# Side-chain replacements in an antibody Fv against an actinomycete ATP-binding protein

The target is an ATP-binding protein from Actinomycetes, or possibly one domain of it: MMSPMDITIGFADNTRELSIENVAGGEEVKAAISQKLAAGEGVIELSDGAGQEYQINAAKVAYVRTGNNADRKVGFFA

The starting binder is an antibody Fv with heavy and light variable domains: VH: EVQLQQSGPELVKPGASVKISCKASGYTFIDHDINWVKQSPEKSLEWIGEMVIENDVITYNQNFKAKATLTVDQSSSTAYMQLKSLTSEDSAVYYCARLVIDTDADNSLFFDVWGTGTTVTVSS VL: DIQMTQSPASLSASVGATVTITCRTSENIRGYLAWYQQRQGKSPQLLVYAASNLHDGVPSRFSGSGSGTQYSLKINSLQSEDVARYYCQHDYSLPLTFGGGTQLEIK

Computed backbone of the complex, before any changes:
Amino acid sequence: MMSPMDITIGFADNTRELSIENVAGGEEVKAAISQKLAAGEGVIELSDGAGQEYQINAAKVAYVRTGNNADRKVGFFA
Amino acid sequence: EVQLQQSGPELVKPGASVKISCKASGYTFIDHDINWVKQSPEKSLEWIGEMVIENDVITYNQNFKAKATLTVDQSSSTAYMQLKSLTSEDSAVYYCARLVIDTDADNSLFFDVWGTGTTVTVSS
Amino acid sequence: DIQMTQSPASLSASVGATVTITCRTSENIRGYLAWYQQRQGKSPQLLVYAASNLHDGVPSRFSGSGSGTQYSLKINSLQSEDVARYYCQHDYSLPLTFGGGTQLEIK
Repeated sequence: MMSPMDITIGFADNTRELSIENVAGGEEVKAAISQKLAAGEGVIELSDGAGQEYQINAAKVAYVRTGNNADRKVGFFA
Repeated sequence: EVQLQQSGPELVKPGASVKISCKASGYTFIDHDINWVKQSPEKSLEWIGEMVIENDVITYNQNFKAKATLTVDQSSSTAYMQLKSLTSEDSAVYYCARLVIDTDADNSLFFDVWGTGTTVTVSS
Repeated sequence: DIQMTQSPASLSASVGATVTITCRTSENIRGYLAWYQQRQGKSPQLLVYAASNLHDGVPSRFSGSGSGTQYSLKINSLQSEDVARYYCQHDYSLPLTFGGGTQLEIK
């Protein structure tokens, strides 16, 4: 079982970032995200550790970062 | 005046689907995320999910990801929620709500405008 | 999920009284809390956000306070139009959750 990771997603349209906590799947999830980003289309589907489901348009993503935002746990923050 | 006008009441049979509309007016539609909330006697208020319109991100509460589908039509400033495979437990009032993020209050999130509400009644 | 426990479940008070509704949370939510008023047959309306910030247009007889795991909504000089159900809601983490509500009546 892979250790969960935090994922931050940045977007092309504005400066908002999406923070997703405790995503399971490790390197398999990173590879799936990279594949969607390389294609520049499709939907990235992720689940946080509490089971919330995120559906993200890959065409809108500017970057993906692994790492934790220590201040707060709500998905979008400025 | 900012308004979220929802579609009218629905009386439906078990197993059916409904699609609730939420038409926004009085502000720039993509500037605010639209959230959906269920109000029932058993569980009071429950957050269903969020449509982040500008960034095209949809988030579902775990308890609703198999029940609800959120969509938006930007050209008509209208958000939609479809509920499928309806049972009596889905009978409730459903609200859309406009999200505000207040950067002066440490990015507090709150719903400053709520829709008119849509009553869904699933016949037994 | 963060559990939101409101008390009392209902209360009755005279016009002009001061009432307090409380919301306890199962973990520290660091002031990320809002209060809503819902009059019978109407949509909810925002009263307070960030624990203590009064939303524009809300009468000053309403106030919010608290920190950590305990928060309060206070209504001074209770008016007949304040008959409603009141809900707390946190925005500290997902999922967003609400309290079970407090019904306020005039006696």

Residues are numbered sequentially along each chain, not by an antibody convention. All structures and binding outcomes here are computed estimates, and none has been measured.

The site combines strand and loop surfaces. Heavy CDR-H2 and the adjoining framework run along the target strand from Glu53 to Asn57, forming backbone hydrogen bonds. Nearby lie target Phe11, Asn14 and Arg16, while CDR-H3 and the light chain meet the target's C-terminal tail, from Arg72 onward.

## 1. Heavy Glu54 to Gln

Heavy Glu54, in CDR-H2, hydrogen-bonds to target Asn14 and, through its backbone, to target Lys60. The candidate with Gln is level with the start in the prediction, so the start remains the running best. Gln keeps both bonds, which suggests that the negative charge matters little here.

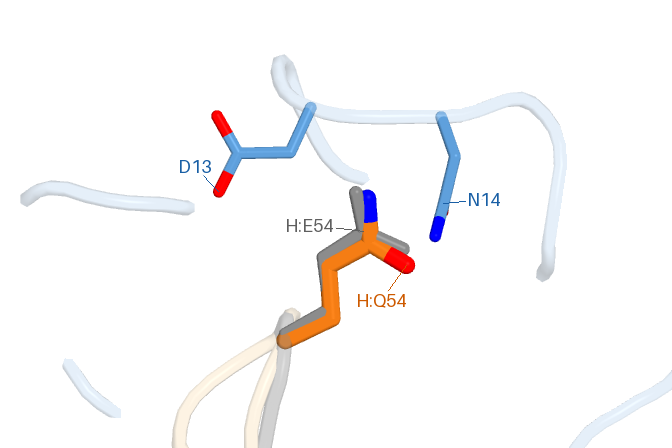
Heavy Glu54 to Gln, with the old side chain in gray, the new one in orange, and target Asp13 and Asn14 in blue. In every panel, a dashed line is a polar contact in that particular model; some don't hold up in repeat predictions, and the text doesn't count them.

## 2. Light Leu94 to Ala

Light Leu94, in CDR-L3, rests against target Tyr54. Its replacement with Ala is disfavored by the calculation. Ala only grazes target Gln52, Tyr54, Lys73 and Phe77. A methyl group is probably too small to fill this space, and a new contact between heavy Asn107 and target Ala78 does not compensate.

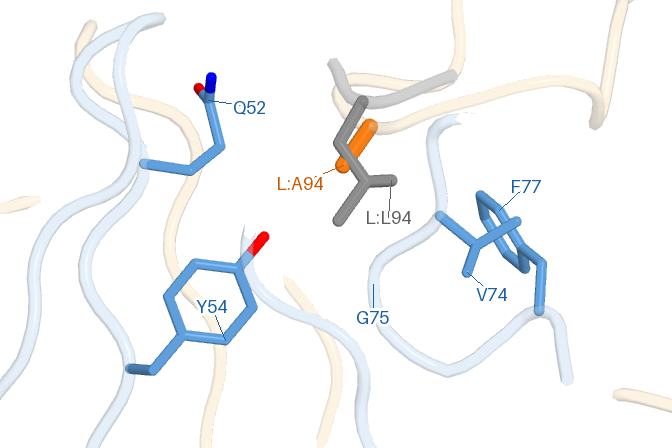
Light Leu94 to Ala, with target Gln52, Tyr54, Val74, Gly75 and Phe77.

## 3. Heavy Asn55 to Leu

Heavy Asn55, in CDR-H2, lies against target Phe11 and Phe76 and hydrogen-bonds to target Asn14. The Leu candidate comes out ahead in the prediction and becomes the running best.

Leu fits against target Phe11, Asn14 and Arg16. The hydrogen bond is gone, as are the backbone bonds from heavy Asp106 and Asn107 to target Arg72 and the contact of heavy Asp56 with target Lys60. A nonpolar side chain beside the Phe11 ring plausibly outweighs these losses, since it is easier to remove from water than an amide.

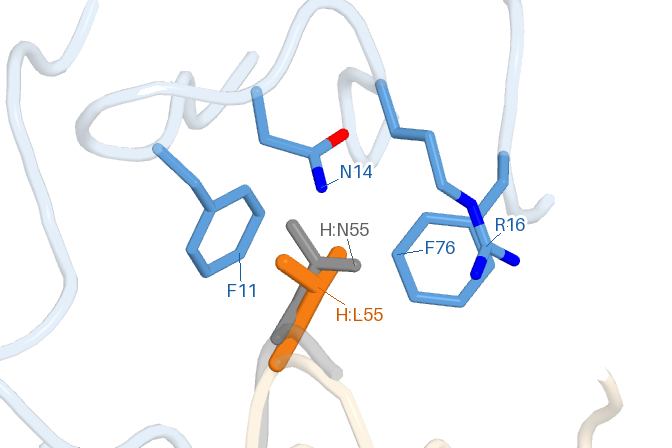
Heavy Asn55 to Leu, with target Phe11, Asn14, Arg16 and Phe76.

## 4. Heavy Ile101 to Phe

Heavy Ile101, in CDR-H3, makes only glancing contact with target Arg16 and Phe77. With Phe, the candidate is comparable to the running best by the score and is not kept. The ring reaches target Phe76, Phe77 and Ala78, and heavy Lys65 gains a hydrogen bond to the backbone of target Gly51. The contacts do not explain why no advantage follows.

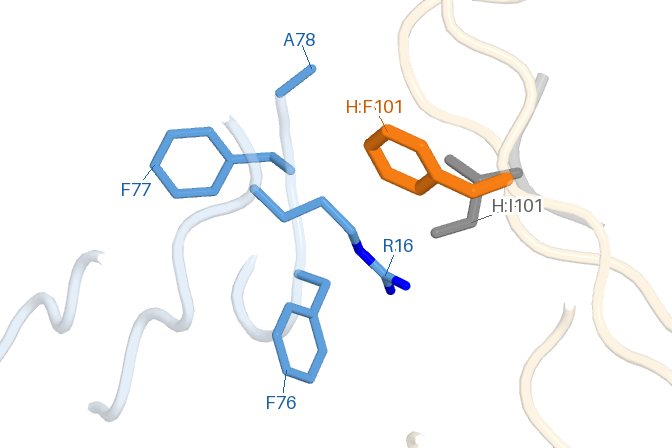
Heavy Ile101 to Phe, with target Arg16, Phe76, Phe77 and Ala78.

## 5. Heavy Glu50 to Val, heavy Leu109 to Trp, light Tyr32 to Asp

Heavy Glu50, in CDR-H2, has no stable target contact. Heavy Leu109, in CDR-H3, brushes target Lys73, and light Tyr32, in CDR-L1, leans on the same lysine. The calculation shows no preference for this candidate, and the running best stands.

Heavy Val50 also lacks a stable contact, heavy Trp109 meets target Phe76, and light Asp32 forms a salt bridge with target Lys73. The replacements may each be neutral, or their effects may cancel.

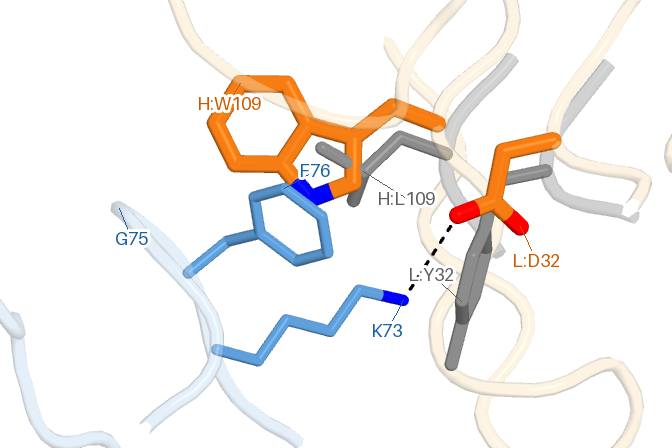
Heavy Leu109 to Trp and light Tyr32 to Asp, with target Lys73, Gly75 and Phe76.

## 6. Heavy Val52 to Thr, heavy Ile58 to Leu

In CDR-H2, heavy Val52 grazes target Arg16, and heavy Ile58 pairs backbone to backbone with target Gln55. The candidate roughly ties in the prediction and is set aside. Thr remains marginal, while Leu keeps the backbone bond and adds side-chain contact with Gln55. A main-chain interaction would be expected to tolerate such a conservative exchange.

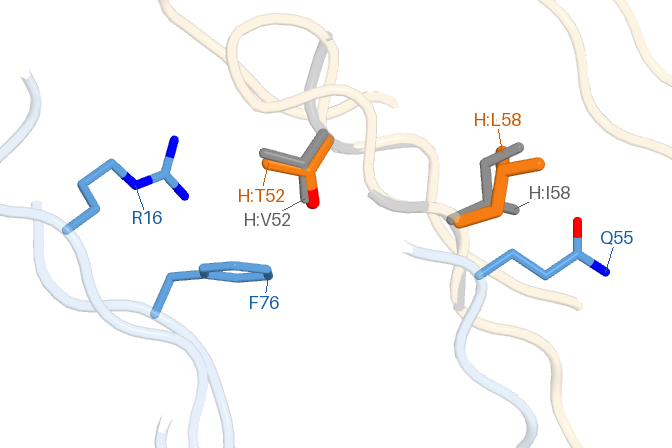
Heavy Ile58 to Leu and Val52 to Thr, with target Arg16, Gln55 and Phe76.

## 7. Heavy Asp56 to Met

Heavy Asp56, in CDR-H2, sits against target Asn57 and hydrogen-bonds to it through both backbone and side chain. The Met candidate is far inferior by the score.

Met only skims target Gln55, Ile56 and Asn57. CDR-H3 regains its bonds to target Arg72 and its contact with Val74, but these do not offset the change. The short carboxylate probably secures this end of the strand pairing by accepting a hydrogen bond, a role that suits Met poorly.

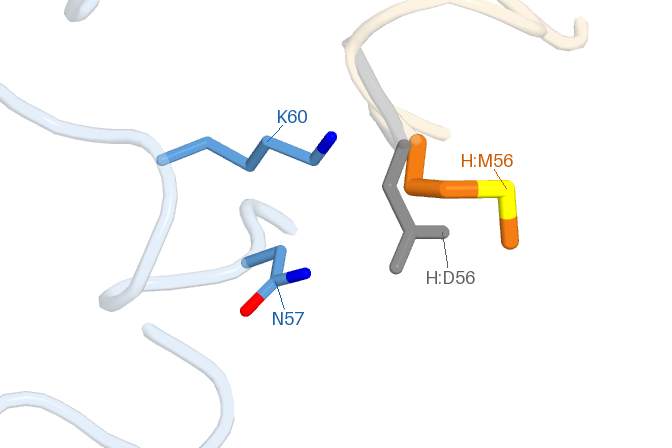
Heavy Asp56 to Met, with target Asn57 and Lys60.

## 8. Heavy Asp106 to Gly, heavy Leu109 to Met

Both of these CDR-H3 residues lightly touch target Lys73. The calculation neither favors nor disfavors the pair of replacements, and neither is retained. Heavy Gly106 stays peripheral, and heavy Met109 settles on target Phe76. Heavy Lys65 also gains a salt bridge with target Glu53, but the added contacts bring no evident benefit.

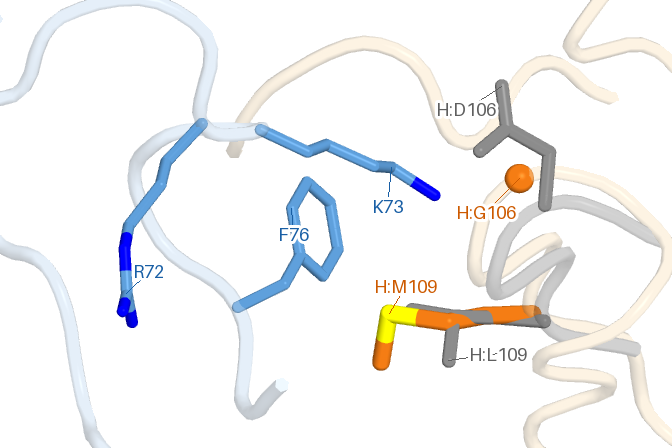
Heavy Leu109 to Met and Asp106 to Gly, with target Arg72, Lys73 and Phe76.

## 9. Light Tyr32 to His

Light Tyr32 lies against target Lys73. His leaves the prediction essentially unchanged, so Tyr stays. The imidazole contacts and hydrogen-bonds to target Arg72, and CDR-H3 recovers its backbone bonds to that residue. Meanwhile, heavy Asp56 loses its backbone bond to target Asn57, so gains and losses may balance.

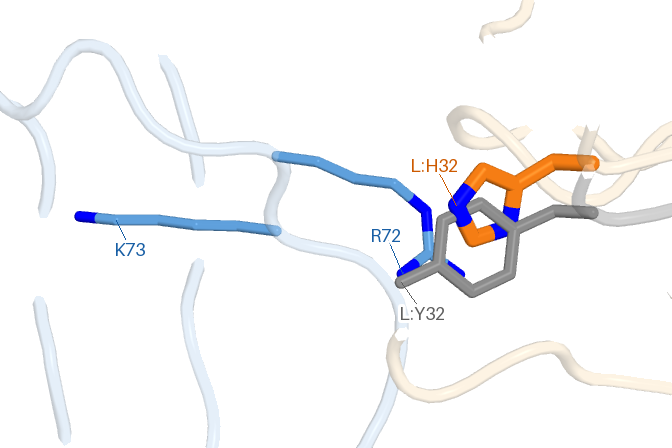
Light Tyr32 to His, with target Arg72 and Lys73.

## 10. Heavy Asp56 to Gly, heavy Ser108 to Thr

Heavy Asp56 holds target Asn57 by backbone and side chain, while heavy Ser108, in CDR-H3, just reaches target Lys73. This candidate comes out behind in the prediction.

Gly preserves the backbone bond but loses the side-chain interactions, and Thr brushes target Arg72. The missing Asp side chain is a likely cause, in keeping with candidate 7, although the two replacements are not tested separately.

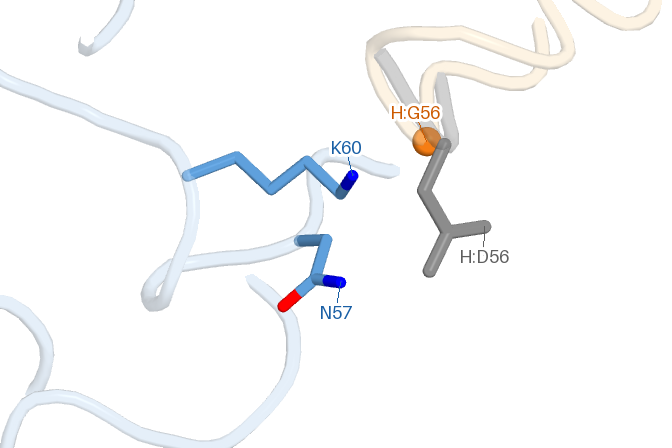
Heavy Asp56 to Gly, with target Asn57 and Lys60.

## 11. Light Tyr32 to Ser, light Ser93 to Thr

Light Tyr32 contacts target Lys73, whereas light Ser93, in CDR-L3, has no persistent partner. The candidate is on a par with the running best by the score and is not adopted. Light Ser32 scarcely reaches Lys73, and light Thr93 grazes target Val74. The aromatic ring at light position 32 appears dispensable.

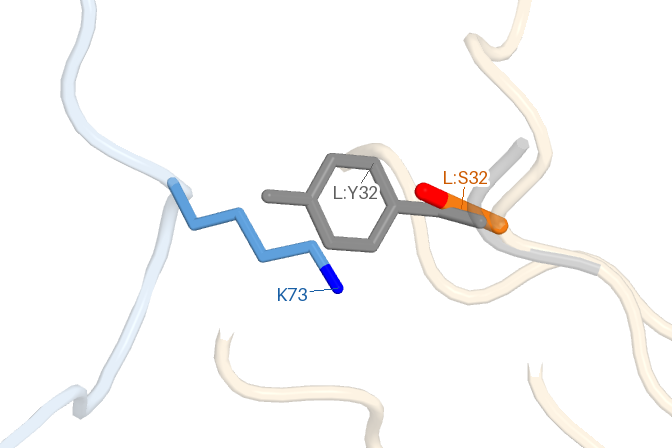
Light Tyr32 to Ser, with target Lys73.

## 12. Heavy Asp33 to Glu

Heavy Asp33, in CDR-H1, forms a salt bridge with target Arg16. The calculation disfavors lengthening it to Glu. The salt bridge survives and contacts with target Arg72 return elsewhere, so the contacts alone do not explain the result. The extra methylene may make the ion pair more strained or more costly to hold in place.

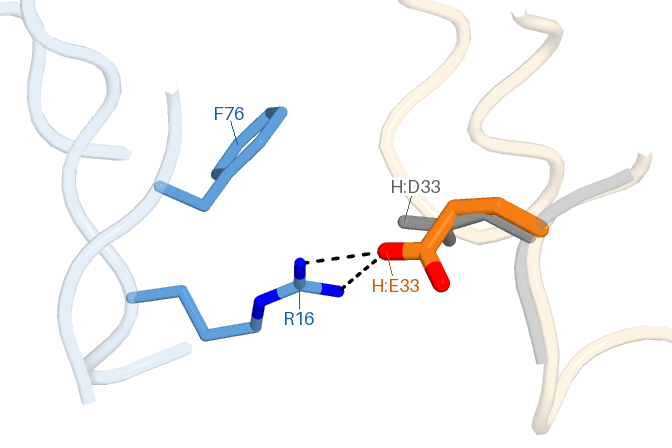
Heavy Asp33 to Glu, with target Arg16 and Phe76.

## 13. Heavy Glu50 to Ser, light Leu94 to Val

Heavy Glu50 has no lasting target contact, and light Leu94 rests on target Tyr54. The candidate is superior by the score, and both replacements join heavy Leu55 in the running best.

Light Val94 now nestles against target Gln52, Gly75 and Phe76, while heavy Ser50 still has no regular partner. Heavy Lys65 bonds to the backbone of target Gly51, and heavy Asn107 meets target Ala78. Unlike Ala, Val may have enough bulk to bridge strand and tail. Removing the charge at heavy position 50 could also help, so neither replacement can take sole credit.

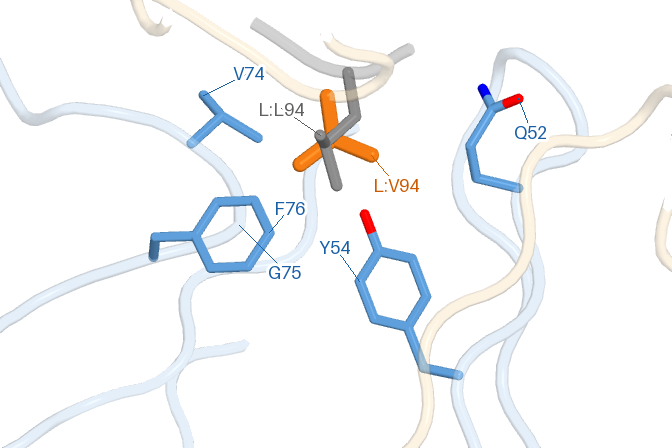
Light Leu94 to Val, with target Gln52, Tyr54, Val74, Gly75 and Phe76.

## 14. Heavy Asp33 to Tyr, heavy Leu55 to Pro, light Tyr32 to Glu

Heavy Asp33 pairs with target Arg16, heavy Leu55 covers target Phe11, Asn14 and Arg16, and light Tyr32 contacts target Lys73. The candidate comes out far behind in the prediction. The complex cannot be modelled reliably, so no new contacts can be assigned. Loss of the salt bridge and distortion of CDR-H2 by proline are both plausible causes.

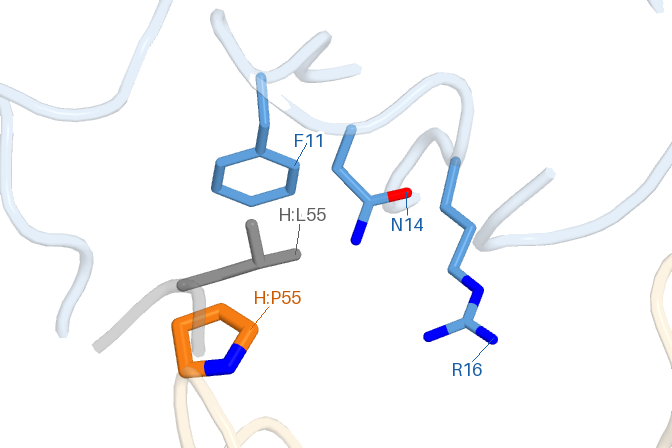
Heavy Leu55 to Pro, with target Phe11, Asn14 and Arg16.

## 15. Heavy Val52 to Trp, heavy Leu109 to Arg, light Ser93 to Ala

In the running best, heavy Val52 grazes target Arg16, heavy Leu109 lies on target Lys73 and Phe76, and light Ser93 brushes target Val74. This combination is favored by the calculation and becomes the running best.

Heavy Trp52 spreads across target Arg16, Glu17, Leu18 and Phe77. Heavy Arg109 lies along target Phe77 and Ala78, and light Ala93 lightly touches target Phe76. Heavy Asn107 and light Tyr32 let go of target Lys73. The indole may fill space that Val and Thr leave open, but its contribution cannot be separated from those of the other replacements.

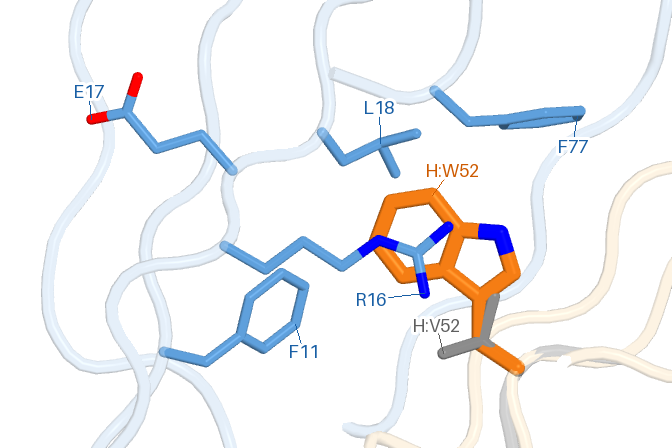
Heavy Val52 to Trp, with target Phe11, Arg16, Glu17, Leu18 and Phe77.

## 16. Heavy Asp33 to Gln

Heavy Asp33 still forms its salt bridge with target Arg16. Gln is strongly disfavored by the calculation, and the running best stands. No dependable binding arrangement emerges for this candidate. Together with the milder setback for Glu, this suggests that the position needs a negative charge first and a short side chain second.

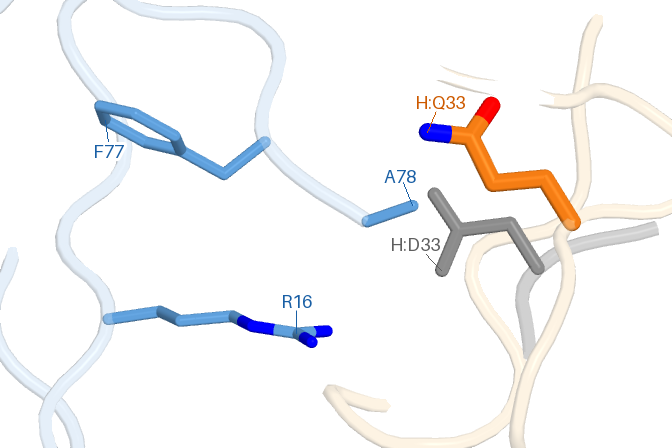
Heavy Asp33 to Gln, with target Arg16, Phe77 and Ala78.

## The resulting design and the target's preferences

Candidate 15 is the best overall and comes out far ahead of the start, with a confidently predicted interface. It carries heavy Glu50 to Ser, Val52 to Trp, Asn55 to Leu and Leu109 to Arg, along with light Ser93 to Ala and Leu94 to Val.

Its sequence is: VH: EVQLQQSGPELVKPGASVKISCKASGYTFIDHDINWVKQSPEKSLEWIGSMWIELDVITYNQNFKAKATLTVDQSSSTAYMQLKSLTSEDSAVYYCARLVIDTDADNSRFFDVWGTGTTVTVSS VL: DIQMTQSPASLSASVGATVTITCRTSENIRGYLAWYQQRQGKSPQLLVYAASNLHDGVPSRFSGSGSGTQYSLKINSLQSEDVARYYCQHDYAVPLTFGGGTQLEIK

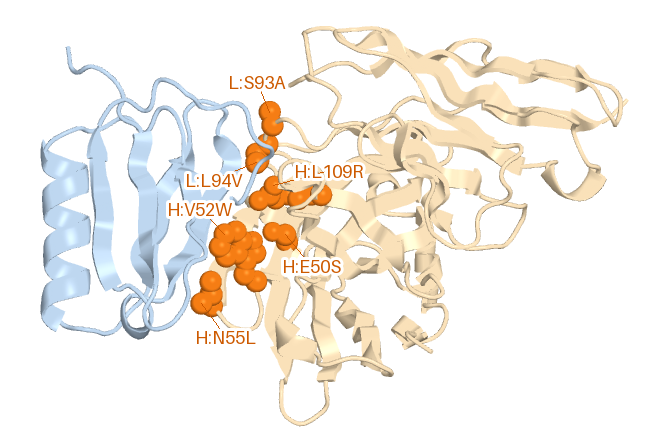
The whole final complex, with the target in pale blue, the binder in pale orange, and side chains that differ from the start as orange spheres.

The predictions favor short acidic anchors: heavy Asp33 against target Arg16 and heavy Asp56 against target Asn57. Beside them, heavy positions 58 and 60 maintain backbone pairing with the target strand. Around this polar core, the preference is for nonpolar packing, most clearly Leu at heavy 55 beside target Phe11. Trp at heavy 52, Arg at heavy 109 and Val at light 94 all contact the target's aromatic tail, though each is supported only as part of a combination.

The predictions argue against lengthening or neutralizing heavy Asp33, removing the carboxylate of heavy Asp56, or shrinking light 94 to Ala. Pro at heavy 55 is suspect but is not tested alone. Heavy 54, heavy 101 and light 32 appear more tolerant, and extra contacts with the target's tail do not by themselves ensure stronger predicted binding.